Mutating a minibinder against an HNH endonuclease

Target, an HNH endonuclease: MYKTEKRTLRQNKMIHALISDIVKHTYNDFEATKPRSFSNDCRVVKETLKVAYAAEANLPGDFSTAKLSKIQARDFISSIIEFCFQFDIPLSASGLQMTDDINRYLFLCIKYRKCAVTGRRGEIHHVDPVGAGRDRRNYDHSKSRLICLSREMHTEAHQIGWLTFKSKYHVDGIILSPEAVKELNI

Starting binder: MSKIEIKRKYKELSRRFYNLSKKPNPSPEEMLSLFAGIYSVRKDVLDDDILASFRFMLRELLKKLLQ

Backbone model:
């Protein structure tokens, strides 16, 4: 018997919640002229994402989400979150509550300029202050923790302080490689 | 993937999308294949115009698959 840990019930709930968010967003984008079956539409969207992910992940196109390992389910969830960010699909729950891979989520927020807390449009901020007397044009962003936050969330972080903000929202800044800083134009 | 390679794939995927959109009855397999092709490339794209075009294509393909 293989001892690979299977995906959890929490991961299964996360996948279905993300699929639900995608379907609801799609309904906003077209005028249905007939009644819709939400459960059937979720099945179609789930199958579409499975096919697309299977090609990327070198999995059989008919793989069962129930039979994924915990790592495979984590990666599938991250793939769906990235799709939602690219499509500007709002998540019904915080992406922080949806992910088993917080560092990947925080990276995706920076990549797509999504606020890590709200999922709305954000800007990239340094968690650590720039030292006095440094020229900001020459500052090496790869040495500072970065986070993407909306204006509102950044204002709150300043008001209550970073340690309190981090504890309240369960976020952190991440260090990006110099290559990533350059590619993302930070 | 290089910016030149991304632009080449974008042109190819765009052509496939337009050809598929002209078919009166495209197969689910053709739609899924194109969706997967765009899906695999989109993660490497940072150009806003290409991303907007991919978003449009993926949205339209998903709508067709839901019908």
């Amino acid at each position: 018997m293989y001892k690979t840990e299977k995906r959890t019930l929490r991961q299964n709930k996360m996948i279905h919640a993300l699929i639900s968010d995608i379907v609801k967003h799609t309904y906003n984008d077209f005028e249905a002229t007939k009644p819709r079956s939400f459960s059937n539409d979720c099945r179609v969207v789930k199958e579409t994402l499975k096919v697309a992910y299977a090609a990327e992940a070198n999995l059989p196109g008919d793989f069962s989400t129930a039979k994924l390992s915990k790592i495979q389910a984590r990666d599938f969830i991250s793939s769906i979150i990235e799709f939602c960010f690219q499509f500007d699909i709002p998540l019904s729950a915080s992406g922080l509550q949806m992910t088993d891979d917080i560092n990947r989520y925080l990276f995706l927020c920076i990549k797509y300029r999504k606020c890590a807390v709200t999922g709305r449009r954000g800007e990239i901020h340094h968690v650590d202050p720039v030292g006095a007397g440094r020229d900001r044009r020459n500052y090496d962003h790869s040495k500072s923790r970065l986070i993407c936050l909306s204006r509102e969330m950044h204002t709150e972080a300043h008001q209550i302080g970073w340690l309190t903000f981090k504890s309240k929202y369960h976020v952190d800044g991440i260090i990006l490689s110099p290559e990533a800083v350059k590619e993302l134009n930070i | 993937m290089s910016k030149i390679e991304i632009k080449r794939k974008y042109k190819e995927l765009s052509r496939r999308f337009y050809n598929l959109s002209k078919k009166p009855n495209p197969s689910p397999e053709e739609m899924l294949s194109l969706f997967a092709g765009i899906y695999s490339v989109r993660k490497d794209v940072l150009d806003d115009d290409i991303l907007a075009s991919f978003r449009f294509m993926l949205r339209e393909l998903l709508k067709k698959l839901l019908q």

All structures and binding changes here are computed predictions, and none has been confirmed by measurement.

Q: Would you estimate that L62F improves, impairs or maintains binding?

A: It likely impairs it. Binder Leu62, in helix 3, only grazes the target, whereas phenylalanine packs against target Ile22, Phe30, Val45 and Phe83. However, the backbone of binder Leu66 loses its hydrogen bond to target Arg36, so this setting may not accommodate the ring comfortably. The starting design remains the running best.

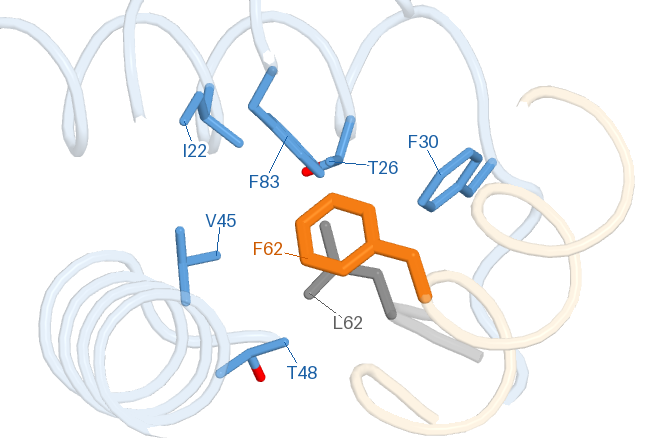
L62F beside target Ile22, Phe30, Val45 and Phe83, with the old side chain gray, the new one orange and target residues blue. These views use one predicted model apiece and draw its polar contacts as dashes; some don't hold up in repeat predictions, and the text doesn't count them.

Q: How is binding affected by L46K+L66M?

A: Positively, the prediction says. In the binder's loop, Lys46 trades leucine's packing on target Lys111 and Leu184 for a salt bridge with Glu183. In helix 3, flexible Met66 keeps target Thr26, Asp41 and Arg36 and exchanges Phe30 and Val44 for Tyr27 and Val45. Either mutation could be responsible, and both enter the running best.

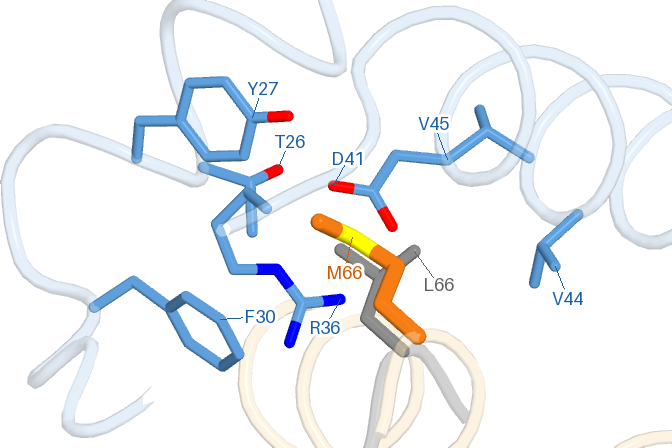
L66M with target Thr26, Tyr27, Arg36, Asp41 and Val45.

Q: Does Y39F+Q67N sacrifice binding strength?

A: No, predicted strength is about preserved. Removing the hydroxyl of binder Tyr39, in helix 2, eliminates its hydrogen bonds to target Ser79. At the binder's tip, Asn67 adds hydrogen bonds to target Glu31, Thr33, Lys34 and Arg36. Loss and gain may cancel, and neither mutation is kept.

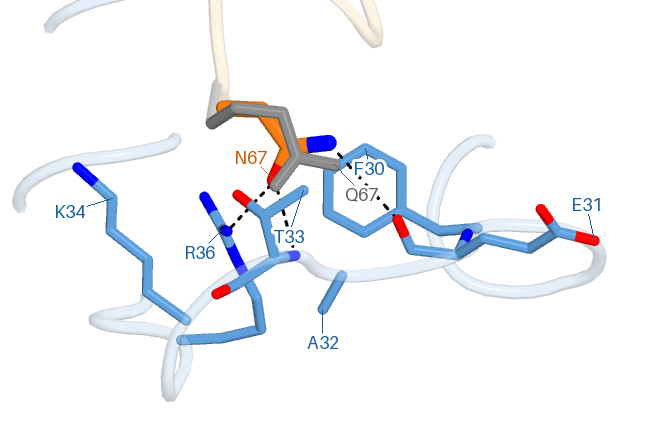
Q67N with target Phe30, Glu31, Thr33, Lys34 and Arg36.

Q: Does Y39G make this a weaker binder of the target?

A: Yes, a far weaker one is predicted, and the binder can no longer be placed reliably. Glycine removes both the ring that rests on target Ala52 and Phe83 and the hydroxyl that bonds to Ser79. It may also loosen the helix. Binder Tyr39 stays.

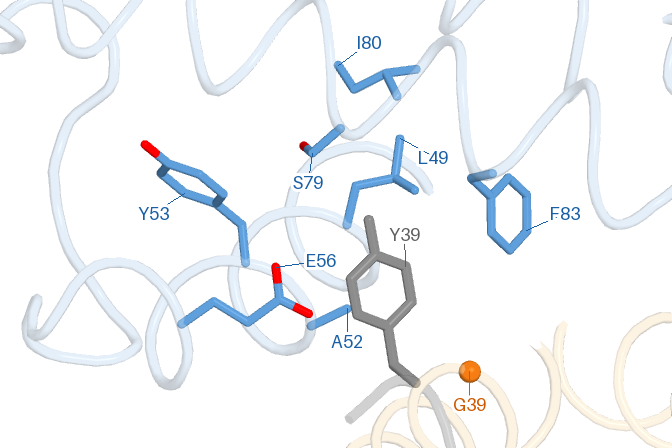
Y39G with target Ala52, Ser79 and Phe83.

Q: Is A36G+R42W likely to improve, impair or maintain binding?

A: It likely impairs it. In binder helix 2, Gly36 lacks the methyl group that rested on target Ala52. Trp42 packs against target Glu82 and Gln86 but gives up arginine's salt bridge with Glu56, backbone hydrogen bond to Gln86 and contact with Phe87. Either loss could matter, and the pair is dropped.

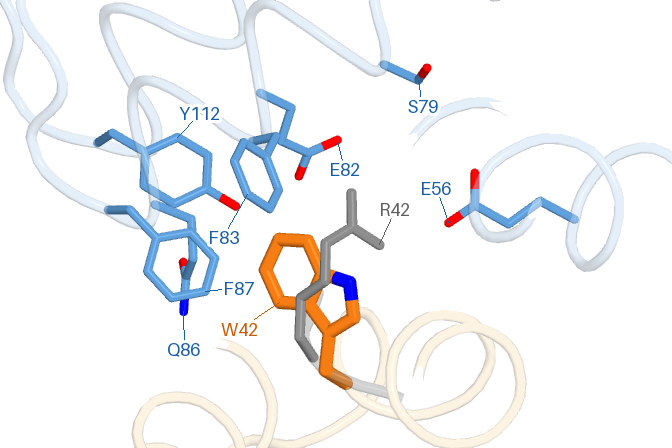
R42W with target Glu56, Glu82, Gln86 and Phe87.

Q: How is binding affected by R55Q+R59E?

A: Very negatively, according to the prediction. These arginines in binder helix 3 form salt bridges with target Asp88 and Asp29, respectively, and both bridges vanish. Gln55 hardly reaches the target, while Glu59 rests on target Phe87, possibly repelled by Asp29. Both arginines are retained.

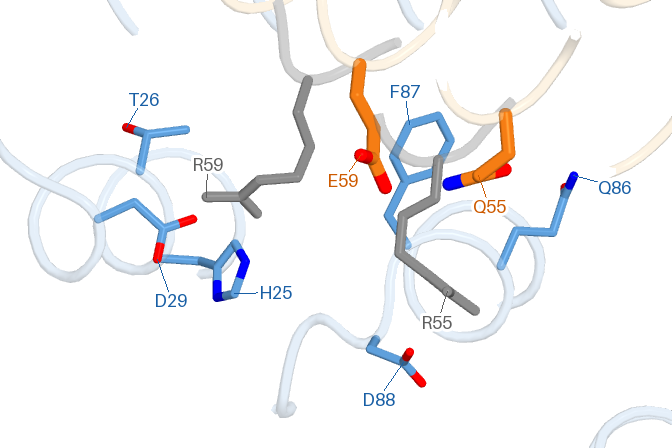
R55Q+R59E with target His25, Asp29, Phe87 and Asp88.

Q: Does A36R+L58E+R59Y+L65Y sacrifice binding strength?

A: Yes, much of the predicted strength goes, and no dependable bound arrangement emerges. Binder Ala36 sits against target Ala52, perhaps with little room for arginine, and Glu58 puts a charge where leucine met target Phe87. The tyrosines replace residues that contacted target His25, Asp29 and Thr48. The blame cannot be divided, and nothing is kept.

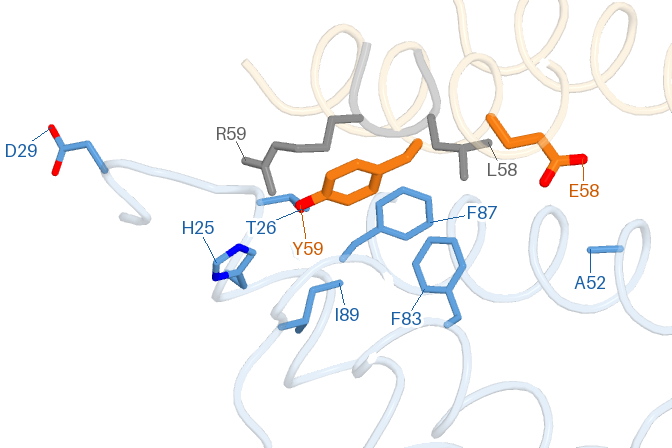
L58E+R59Y with target His25, Asp29, Phe83 and Phe87.

Q: Does L58F make this a weaker binder of the target?

A: No, it is predicted to be stronger. Binder Leu58, in helix 3, packs on target Phe87, and phenylalanine reaches Phe83 as well. The larger ring probably covers this aromatic patch more fully. L58F earns the credit alone and joins the running best.

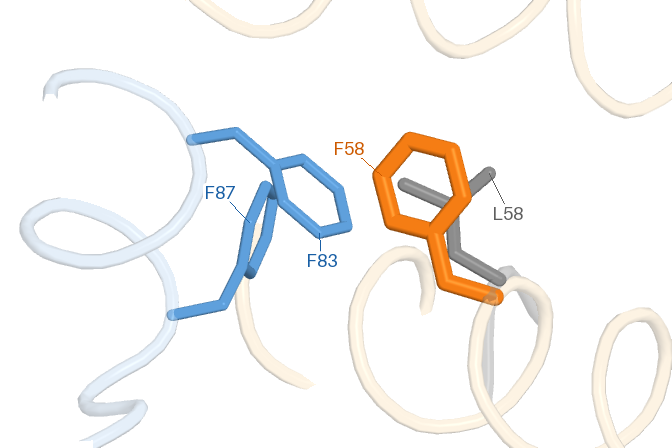
L58F with target Phe83 and Phe87.

Q: Would you expect L32D+F35Y+K43W+Q67E to improve, impair or maintain binding?

A: It likely impairs it severely, leaving the binder's placement uncertain. Binder Leu32 and Phe35, in helix 2, cover target Thr48, with Phe35 also on Leu49, Ala52 and Phe83. A carboxylate or hydroxyl could be costly to bury there. The mutant also replaces Lys43 near target Glu82 and Gln67 near Phe30, so the cause is unresolved. It is set aside.

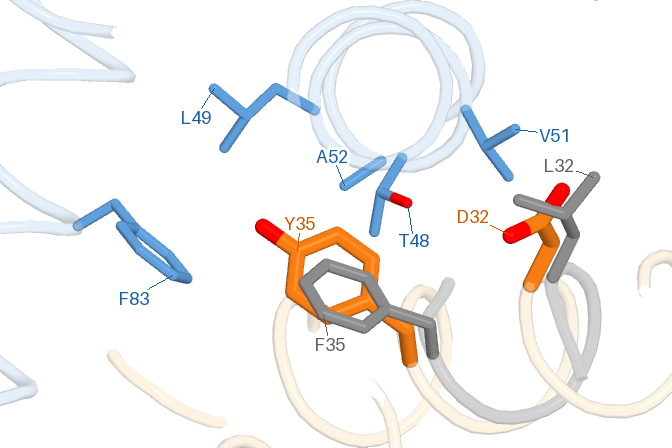
L32D+F35Y with target Thr48, Leu49, Ala52 and Phe83.

Q: How is binding affected by L32Y+L51F+F54Y+K63R?

A: The predicted effect is strongly negative. Binder Tyr32 adds contact with target Val51, and Phe51, in helix 3, adds Phe87. But Tyr54 slips away from target Phe87, Arg63 lacks lysine's salt bridge with Asp29, and binder Phe35 loses target Leu49. The bulkier residues may unsettle the overall fit, and none is kept.

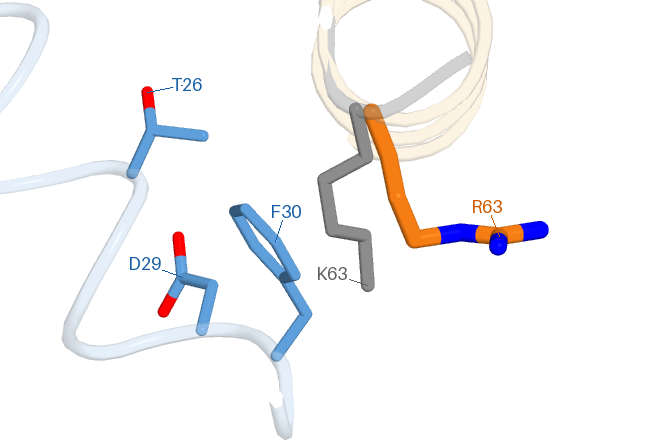
K63R with target Thr26, Asp29 and Phe30.

Q: Does Y39F sacrifice binding strength?

A: Yes, in the model it does. The ring still packs on target Ala52 and Phe83 and adds Glu56, but the hydrogen bonds to Ser79 disappear. This isolates the value of the hydroxyl and suggests that Q67N compensated earlier, although that mutant lacked binder Phe58. Tyrosine stays.

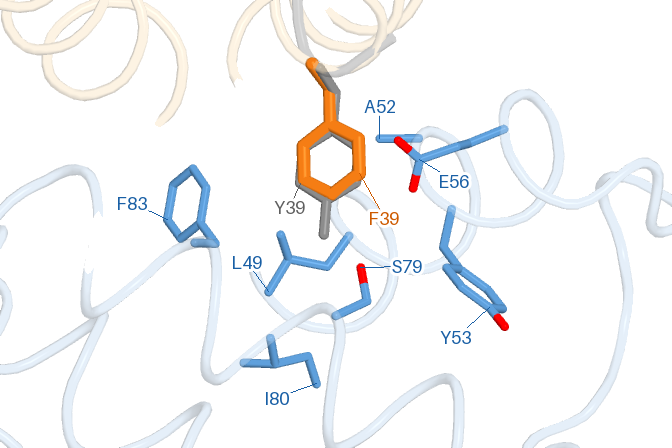
Y39F with target Ala52, Glu56, Ser79 and Phe83.

Q: Does Y39F+L62F make this a weaker binder of the target?

A: Yes, much weaker by prediction. The bonds to target Ser79 are again missing. Binder Phe62 extends from target Thr48 to Ile22, Thr26 and Val45, but binder Arg59, Lys63 and Leu65 lose contacts with target His25, Asp29 and Thr48, respectively. The ring may be displacing its neighbours, and the pair is discarded.

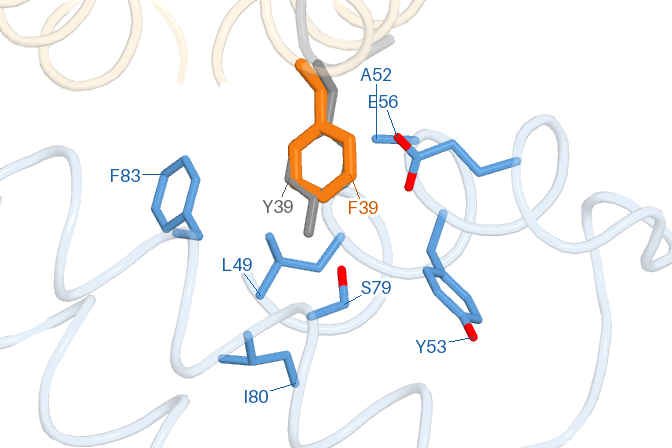
Y39F with target Leu49, Ala52, Ser79 and Phe83.

Q: Is L32A+L51Y likely to improve, impair or maintain binding?

A: It likely impairs it greatly. Binder Ala32 seems too short to keep leucine's hold on target Thr48. Tyr51 still packs on target Gln86 and adds a hydrogen bond to its backbone, while binder Lys63 loses its salt bridge with target Asp29. The shortened side chain is a plausible but unproven cause. Both leucines stay.

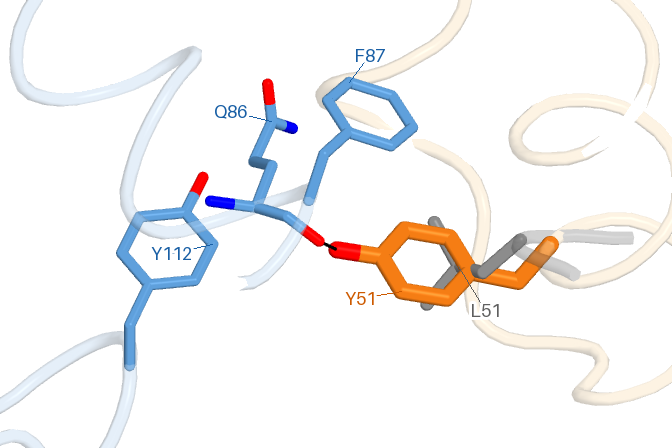
L51Y with target Gln86, Phe87 and Tyr112.

Q: How is binding affected by R55K?

A: It isn't, really, in the prediction. Like arginine, binder Lys55 lies against target Phe87 and forms a salt bridge with Asp88. Either long, positive side chain appears to serve, and the running best keeps arginine.

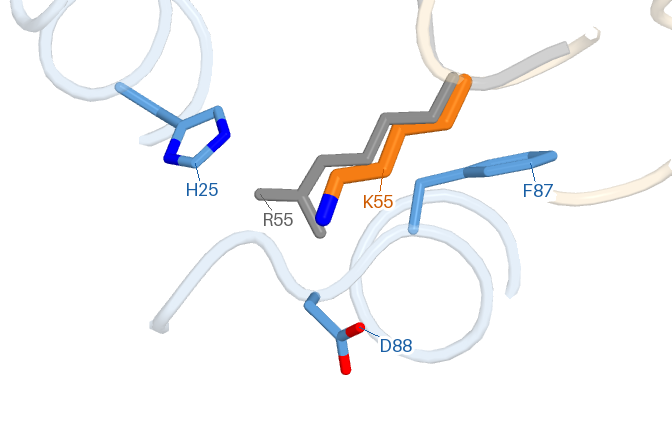
R55K with target His25, Phe87 and Asp88.

Q: Does I6V+R42H+R59L+L62F sacrifice binding strength?

A: No, predicted strength improves. Binder His42 gives up the salt bridge with target Glu56 but adds Glu82 and Phe83 to its packing on Gln86 and Phe87. Leu59 trades polar bonds to target His25 and Asp29 for packing on Thr26, and Phe62 fits against Ile22, Val45 and Thr48. Binder Tyr39 also gains packing, including target Leu49 and Tyr53, while Val6 in helix 1 has no lasting target contact.

L62F fared badly before, so its new neighbour Leu59 may suit it better, or the other mutations may outweigh its cost. The whole set enters the running best.

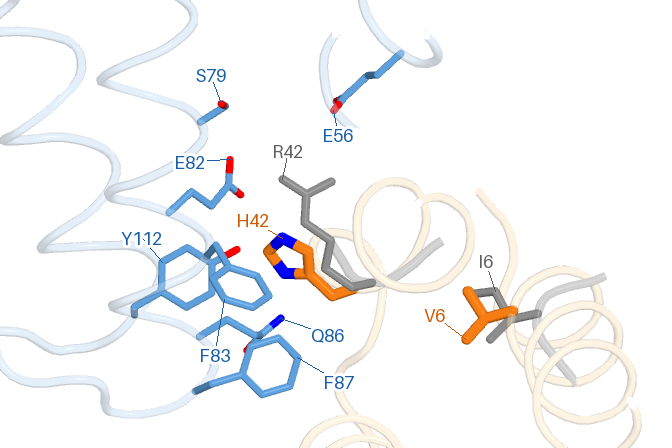
R42H, from the mutant also carrying I6V, with target Glu82, Phe83, Gln86 and Phe87.

Q: Does L32F+R55Q make this a weaker binder of the target?

A: Yes, the model makes it far weaker. Binder Phe32 touches target Thr48 and Val51 just as leucine does, and Gln55 keeps Phe87 and adds a hydrogen bond to its backbone. These contacts do not explain the drop, and Arg55 has no salt bridge to lose here. Binder Tyr39 does lose packing on target Leu49, Tyr53 and Ser79, suggesting a shifted fit. Neither mutation is kept.

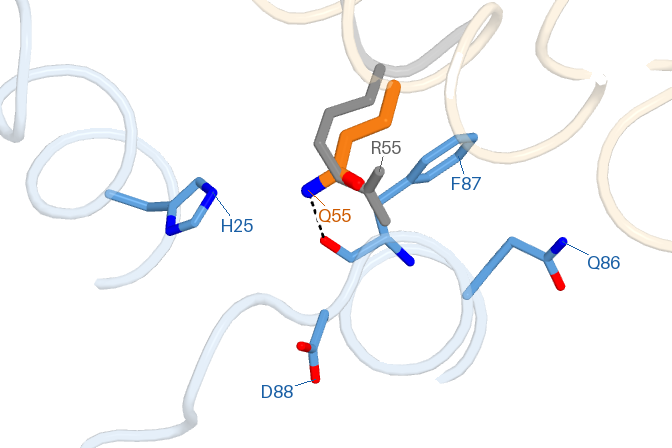
R55Q with target Gln86, Phe87 and Asp88.

Q: Would you estimate that K43E+M66R improves, impairs or maintains binding?

A: It likely impairs it badly, with no trustworthy model of the complex. Glu43, in binder helix 2, reverses the charge that paired with target Glu56. Arg66 puts a positive charge where methionine nestled against target Thr26, Asp41 and Val44, close to Arg36. Either could cause repulsion, and both are dropped.

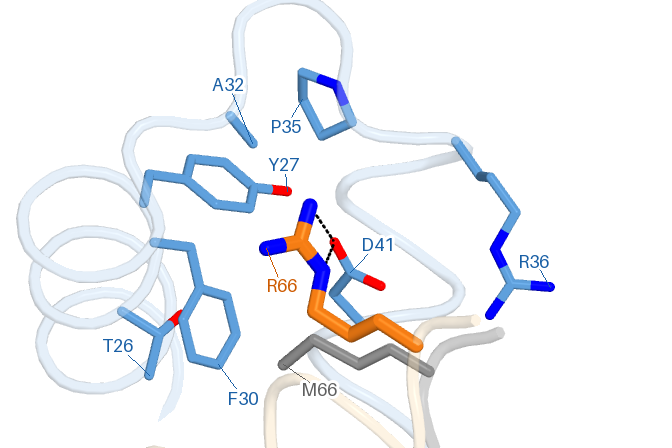
M66R with target Thr26, Arg36 and Asp41.

The overall best carries I6V+R42H+L46K+L58F+R59L+L62F+L66M. It has a confidently modelled interface and is predicted to bind far better than the starting design.

Final binder: MSKIEVKRKYKELSRRFYNLSKKPNPSPEEMLSLFAGIYSVHKDVKDDDILASFRFMFLELFKKLMQ

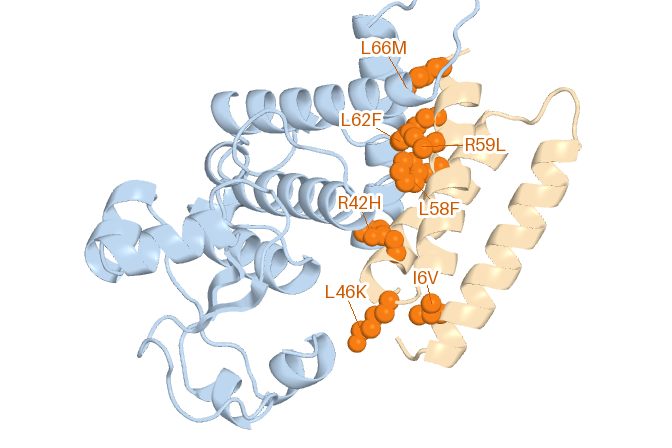
The final complex, with the target pale blue, the binder pale orange and side chains that differ from the start as orange spheres.

For this target, the predictions favor a hydrophobic core supplied by binder helices 2 and 3. The clearest preferences are tyrosine at binder position 39, with its ring on target Ala52 and Phe83 and its hydroxyl on Ser79, and phenylalanine at 58, against target Phe83 and Phe87. Binder Leu32, Phe35 and small Ala36 cover the target helix from Thr48 to Ala52, while Leu51 and Phe54 rest on target Phe87. Binder His42, Leu59 and Phe62 are favored as a group, as are Lys46 and Met66.

Around that core, the predictions favor positive binder side chains: Lys43 by target Glu56, Lys46 by Glu183, Lys63 by Asp29, and arginine or lysine at 55 by Phe87 and Asp88. They disfavor removing the ring or hydroxyl of binder Tyr39 and introducing Phe62 alone into the starting design. With less certainty, because these mutations came in combinations, they also argue against replacing binder Leu32, placing glutamine at 55, burying charges in the core and putting acidic residues opposite the target's own.